User: The target is a DUF5666 domain-containing protein from Chenggangzhangella methanolivorans.

Target sequence: MRSSLKLAAFSAVIATPALAHHGWSAYDSSKAFVIEGPVVESSYSNPHGSVFLQHGGQRWEAVLAPPSRMSARGLKEEDIAVGKTVKVEGYPSNRTKNEMRVERITAGGKTVELR

Starting antibody Fv: VH: QVQLQQSGPGLVKPSGTLSLTCAVSGASSSKFALYSWVRQSPGRGLEWIGGIYSDGETEYSPSLKSRVTMSVDQPKNQFSLHLTSVTAADTAVYYCARTEELQYYWGQGTLVTVSS VL: DIQLTQSPSSLSVSVGDRVTITCRASQAISHLFAWYQQKPGKAPKLLLYAADKLQSGVPSRFSGSGSGTDFTLTISSLQPEDFATYYCQHEGYGYFFGGGTKVEIK

In silico complex, binder last:
């Protein structure tokens, strides 16, 4: 009785930089949500920007991208200034209450991908 | 406390590859960070070489972009610099750095000499 | 490339003096601008970010100002622990550093 030849599919997992996507693993991608409203506070600094928004009666931090990435993709600091209305789409933190990381932001009449 | 420890050869032959590694200890892996390399030489002062962000995106100095790559070994908490086709002009003290939420950490520096 | 020229390269000053250090960019840059203090054998310490914002835990005698090409670090009344080398850095165009300013006891 001959054993069948087992065809082992070797999926070469492409070894991208090992830190790739670890900044996102701290956030629950199964719970995507949106906050829209006026910016209460913002920063446009390294290693990442932020906007703070009211959501469900709570102050939320929406973690953005690095300034160089935001600028290159058309999001300027004035687009997230205090009082501007923004829409942020992203995922809640696994560890920090009232924090999300933003995959895309709509501000100044445009939508900018931050991932 | 976050600490950066550099390693790598201090002597590289012309046309070879300069390779340095920076080991990071005491840092939270959940913090978004920029991992960068900077060098300093008497003739050019401090020069940013490039960096890699926690999400895997890289930025390289335009003047060095064609010769530089950076990588991270997350299980070892290490990041590395590779600079190809080196000449005497690449002789410098090389520093690694980590930036997180307005905190800046530097390695001890490594003198790399490019010579036959 | 953007070059940052710090001046002066060194200062001889006394405790209580007002210290002003300037950093000039070779072209107009964003306010993504930082000031660092470094003592011998120590890692650099961030003092100010975004040109004029004080880092948490940094004494209020440190202040920053500037936009465009000219940026300034001011120490309103120098203390003994402030003798150090100070560096400027731009964080948005190649992360360039100034050459440093050594603040020494007179």

Expert: All structures and effects on binding discussed here are computer predictions, not measurements.

User: Numbering sequentially along each chain, the first step combines VH E59S and VH E101F. E59 hydrogen-bonds to target S68, and E101 grazes target P47 and H48. Would the pair be worth keeping?

Expert: No, predicted binding declines sharply, and the variant has no reliable placement on the target. Two negative charges disappear and a bulky ring arrives in CDR-H3, but neither mutation can be blamed individually. The starting design remains the current lead.

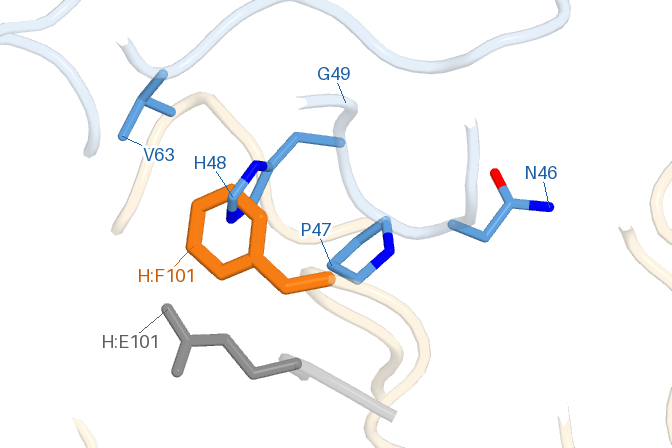
VH E101F is overlaid on the lead's pose near target N46, P47 and H48, with the old side chain gray, the new one orange and target residues blue. These views use one predicted model apiece and draw its polar contacts as dashes; the discussion ignores those that don't recur across predictions.

User: VH S54, in CDR-H2, lightly touches target L19, H22 and G23. What happens to binding with S54A?

Expert: It likely drops a long way, and no convincing complex emerges. Such faint contacts don't explain the loss. Alanine lacks only the hydroxyl, so that group may help hold the loop in shape.

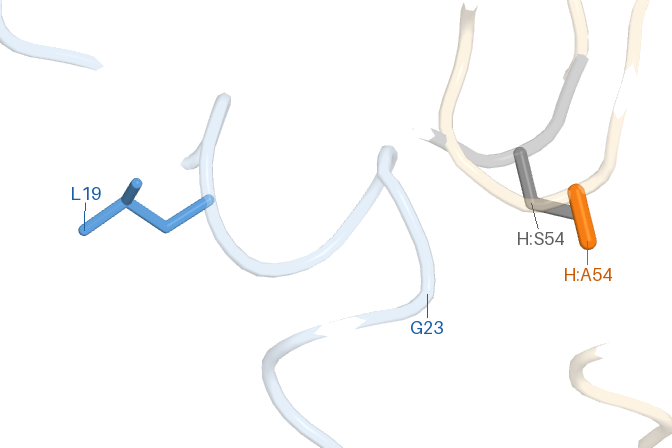
VH S54A is shown beside target L19 and G23.

User: VH S30, in CDR-H1, hydrogen-bonds to target R95 and rests against it. How would binding shift with S30N plus VH S54G, at the serine near target G23?

Expert: It would likely weaken greatly, with the binding position left uncertain. Glycine also removes the hydroxyl at 54 and makes the backbone more flexible, though the asparagine could contribute too.

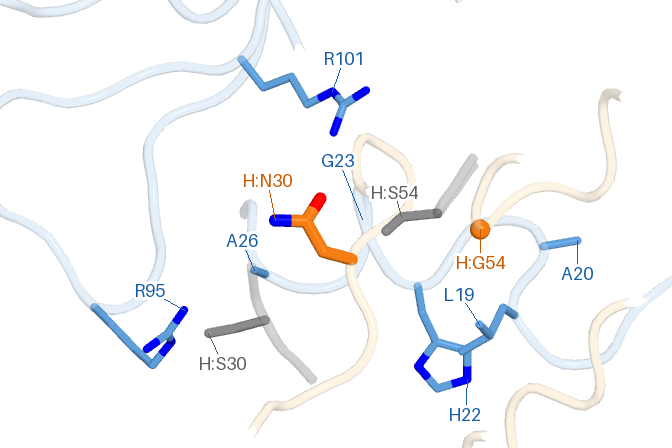
VH S30N and S54G are overlaid on the lead's pose near target H22, G23 and R95.

User: Is the effect of VH S30W alone, replacing that partner of target R95, positive, negative or null for affinity?

Expert: Strongly negative in the prediction, with no trustworthy pose. Tryptophan can stack on arginine, but here it may be unable to reproduce the close hydrogen bond that the small serine makes.

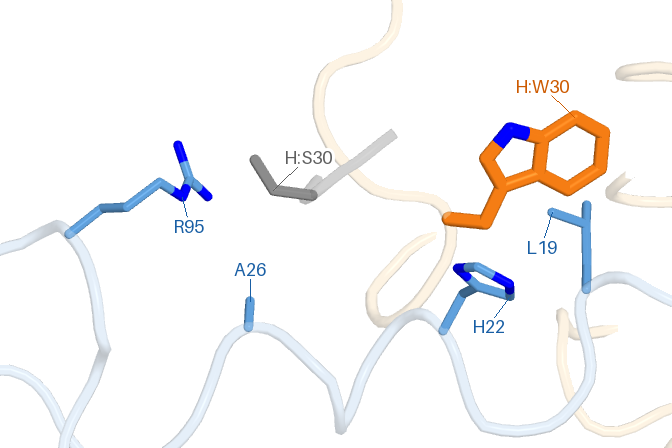
VH S30W is overlaid on the lead's pose near target A26 and R95.

User: VH Y53, in CDR-H2, lies against target P66 and hydrogen-bonds to target S68. Is Y53N likely to strengthen binding?

Expert: No, it probably weakens it severely, and the antibody finds no dependable position. Aromatic rings sit well against proline. Asparagine can still form hydrogen bonds, but presumably lacks the reach and broad surface needed here.

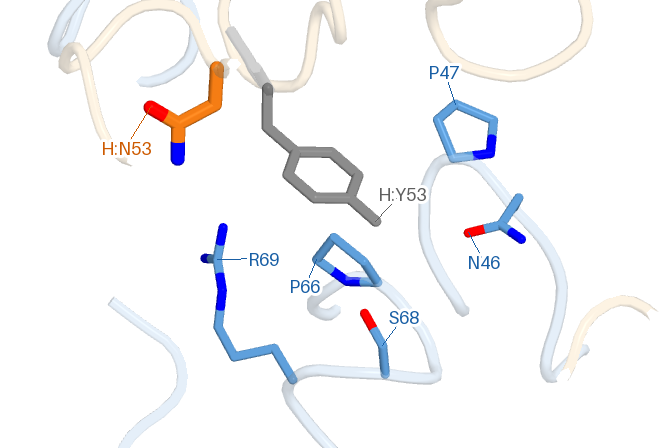
VH Y53N is overlaid on the lead's pose near target P47, P66 and S68.

User: Back to VH S54 and its light contact with target L19, H22 and G23. Would you keep S54L or drop it?

Expert: Drop it; predicted binding suffers badly, again without a credible pose. Both smaller and larger replacements fare poorly, so bulk alone is an unlikely explanation. The missing hydroxyl is what they share.

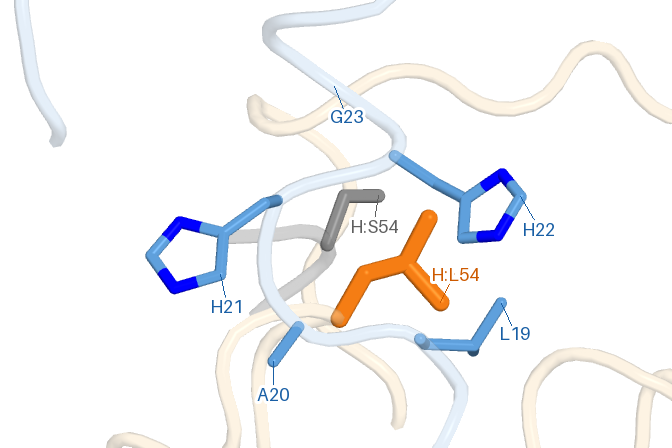
VH S54L is overlaid on the lead's pose near target L19, H22 and G23.

User: VH E59D shortens the CDR-H2 side chain that hydrogen-bonds to target S68. Would it be worth adopting?

Expert: Not especially; predicted binding barely changes, so the lead stands. D59 only brushes S68, while VH E57 gains a salt bridge to target R69. Either the lost hydrogen bond matters little or the new bridge offsets it.

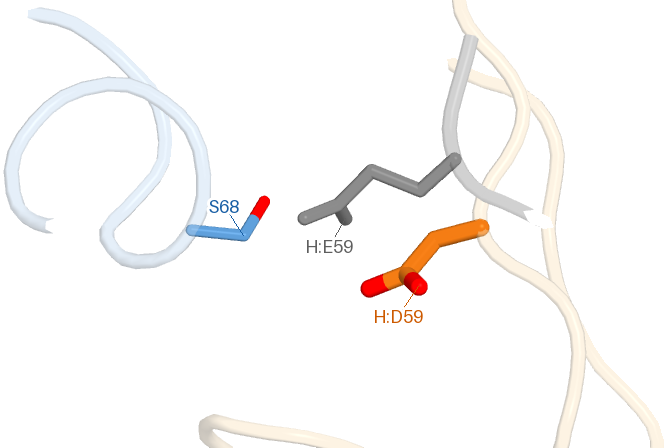
VH E59D is shown beside target S68.

User: VH G56 skims target L19 and A20, and VH E101 skims target P47 and H48. What happens to binding with G56P and E101A together?

Expert: It likely falls steeply, and no pose can be trusted. Proline could distort a CDR-H2 turn that relies on glycine's flexibility, or the glutamate could matter more than its contacts suggest. The pair doesn't separate these possibilities.

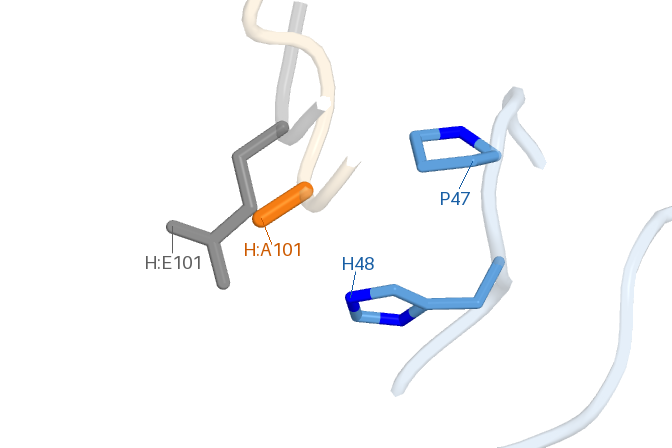
VH E101A is overlaid on the lead's pose near target P47 and H48.

User: VH I52, in CDR-H2, has no consistent contact with the target. How would binding shift with I52N?

Expert: It would probably not shift, and the mutation is left behind. N52 makes no lasting contact either. Elsewhere, VH S29 meets target T16, VH Y35 hydrogen-bonds to the backbone of target A18, and VH Q74 trades packing on target H22 for A20. These adjustments near the target's N-terminus appear to bring no net benefit.

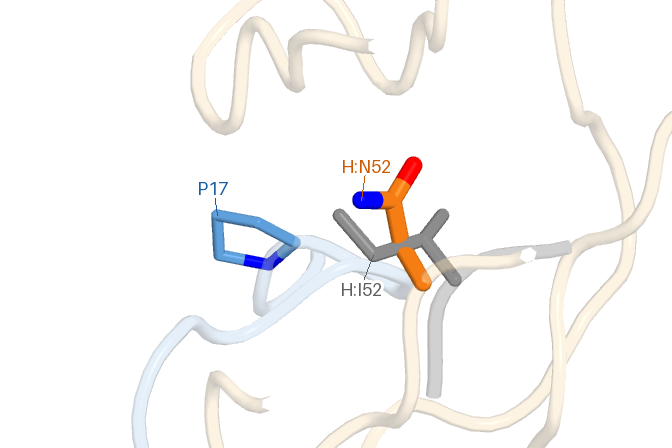
VH I52N is shown with target P17.

User: Is the effect of VH Y53W, replacing the tyrosine that meets target P66 and S68, positive, negative or null?

Expert: Essentially null in the prediction, so tyrosine stays. W53 loses the bond to S68 but covers both target P47 and P66 and hydrogen-bonds to the P47 backbone. VH L34 also settles against target N46 and P47. Set beside Y53N, this suggests that the site suits a large ring with a hydrogen-bonding group.

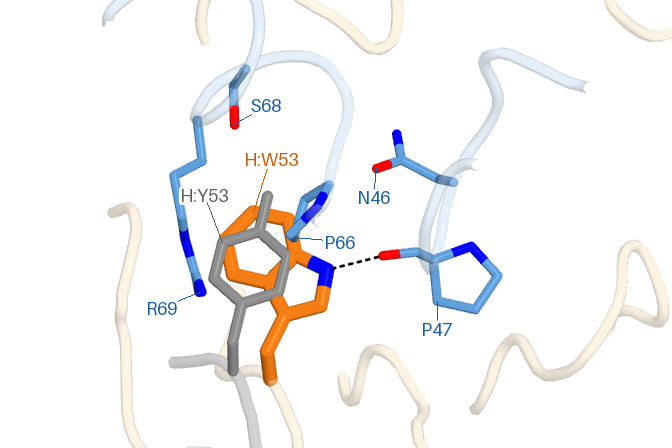
VH Y53W is shown among target N46, P47, P66 and S68.

User: VH A33, in CDR-H1, just reaches target P47. VL H31, in CDR-L1, packs against target E77 and hydrogen-bonds to it. Are A33V and H31R together likely to strengthen binding?

Expert: Yes, a clear gain is predicted, and this variant becomes the current lead. The contacts don't account for it: V33 still only grazes P47, R31 scarcely touches E77, and VL E91 loses its backbone hydrogen bond to target N46. Arginine might attract E77 at a distance, or valine might steady its loop, but neither earns the credit alone.

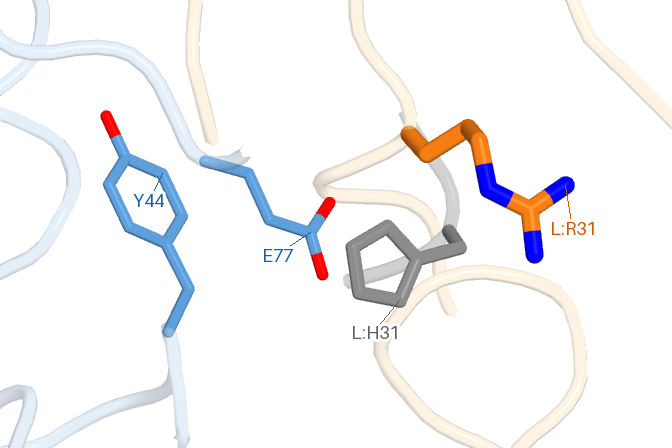
VL H31R is shown near target Y44 and E77.

User: On that lead, VH E59 still hydrogen-bonds to target S68. Would you keep E59L or drop it?

Expert: Keep it; predicted binding improves, making this the current lead. L59 touches S68 only lightly, but the antibody shifts. VH Y53 now hydrogen-bonds to target N46 and packs against target P47, and the VL R31 backbone bonds to target E77. VH D55 loses its salt bridge to target R101.

Since aspartate at 59 makes little difference, replacing the acid with a medium hydrophobic side chain may be what permits a better overall fit.

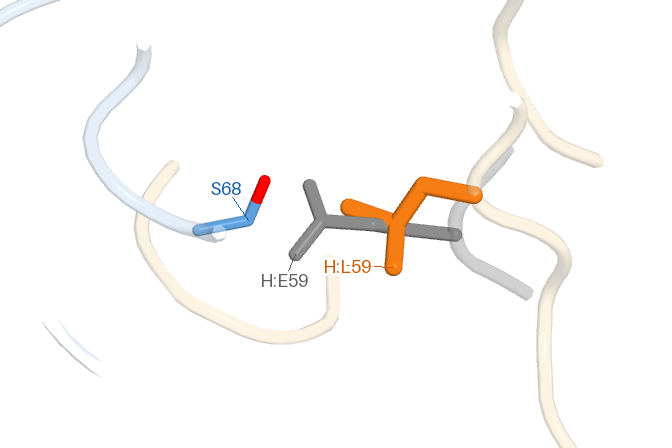
VH E59L is shown beside target S68.

User: VH D55, in CDR-H2, now forms a salt bridge with target R69. If D55E were adopted, would it be worth keeping?

Expert: Yes, predicted binding improves greatly, and it joins the current lead. E55 pairs with target R101 instead and lies against target G23. The pose moves again, bringing VH F32 onto target V63 and VH L59 more firmly onto target S68, while VH T99 leaves target N46.

The extra methylene probably lets the acid reach R101 while VH E57 holds R69, giving each arginine its own partner.

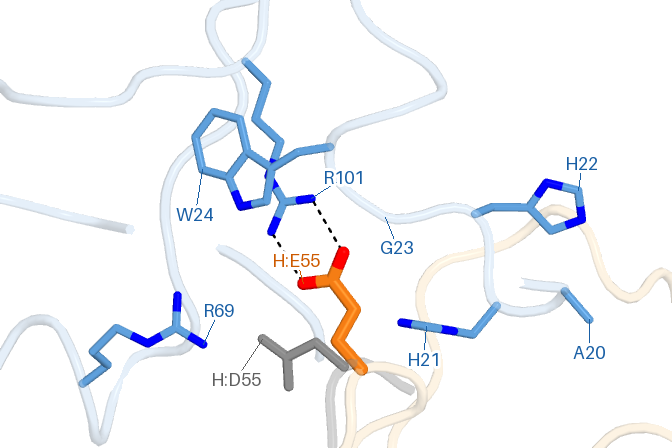
VH D55E is shown with target G23, R69 and R101.

User: With VH E57 bridging to target R69 and VH L59 resting on target S68, what happens to binding with E57D plus L59F?

Expert: It likely goes down substantially, so both are discarded. D57 keeps the bridge and F59 still meets S68, but the pose changes, and VH E55 gains a bridge to R69 while losing contact with target G23. The shorter acid or the larger ring may pull CDR-H2 out of place; which one is unresolved.

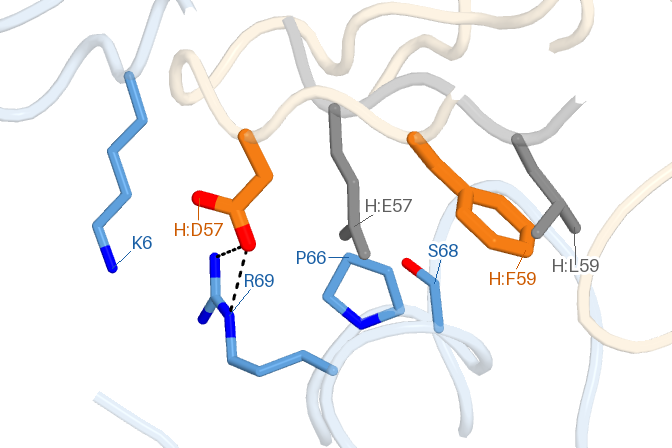
VH E57D and L59F are shown near target P66, S68 and R69.

User: VH Y53 hydrogen-bonds to target N46 and packs against N46, P47 and P66. VL L32, in CDR-L1, contacts target Y44, S45 and P67. How would binding shift with VH Y53F and VL L32I?

Expert: It would likely weaken a great deal, so the lead is unchanged. F53 preserves the packing but has no hydroxyl for N46. I32, which branches closer to the backbone, keeps Y44 and S45 but loses P67. Either loss could be responsible, and a new hydrogen bond from VL E91 to the N46 backbone apparently cannot compensate.

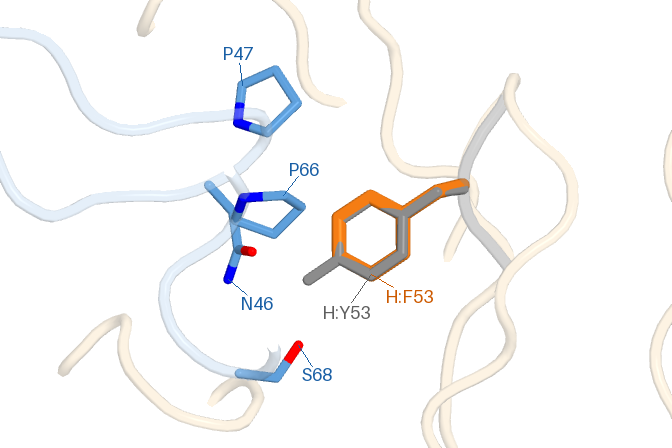
VH Y53F is shown among target N46, P47, P66 and S68.

User: Which design comes out best overall?

Expert: The one carrying VH A33V, D55E and E59L with VL H31R. Its modelled interface is confident, and it is predicted to bind far better than the start.

Final sequence: VH: QVQLQQSGPGLVKPSGTLSLTCAVSGASSSKFVLYSWVRQSPGRGLEWIGGIYSEGETLYSPSLKSRVTMSVDQPKNQFSLHLTSVTAADTAVYYCARTEELQYYWGQGTLVTVSS VL: DIQLTQSPSSLSVSVGDRVTITCRASQAISRLFAWYQQKPGKAPKLLLYAADKLQSGVPSRFSGSGSGTDFTLTISSLQPEDFATYYCQHEGYGYFFGGGTKVEIK

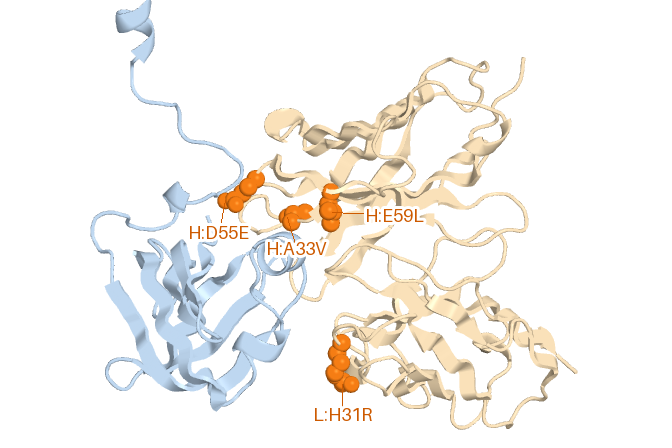
The whole final complex shows the target in pale blue, the binder in pale orange and the side chains that differ from the start as orange spheres.

User: What does this target want from a binder?

Expert: The predictions favor acids that reach both target arginines: VH E55 for R101 and VH E57 for R69. Beside them, they favor leucine over an acid at VH 59, against target S68.

The target's N46, P47 and P66 patch suits an aromatic hydrogen-bond donor at VH 53, with VH L34 and VL Y95 also engaging N46. VH F32 covers target Y27, P47, H48, V63 and R101, though it is never varied. VH E101 hydrogen-bonds to target H48, despite sitting near the like charge of target E61. On the light chain, VL L32 spans target Y44, S45 and P67, while VL R31, favored together with VH V33, meets target E77 through its backbone.

The predictions argue against replacing VH S54, putting tryptophan at VH 30 or swapping the ring at VH 53 for a small polar group. They also disfavor VH E59S with E101F, G56P with E101A, E57D with L59F, and VH Y53F with VL L32I, although those warnings apply only to the pairs.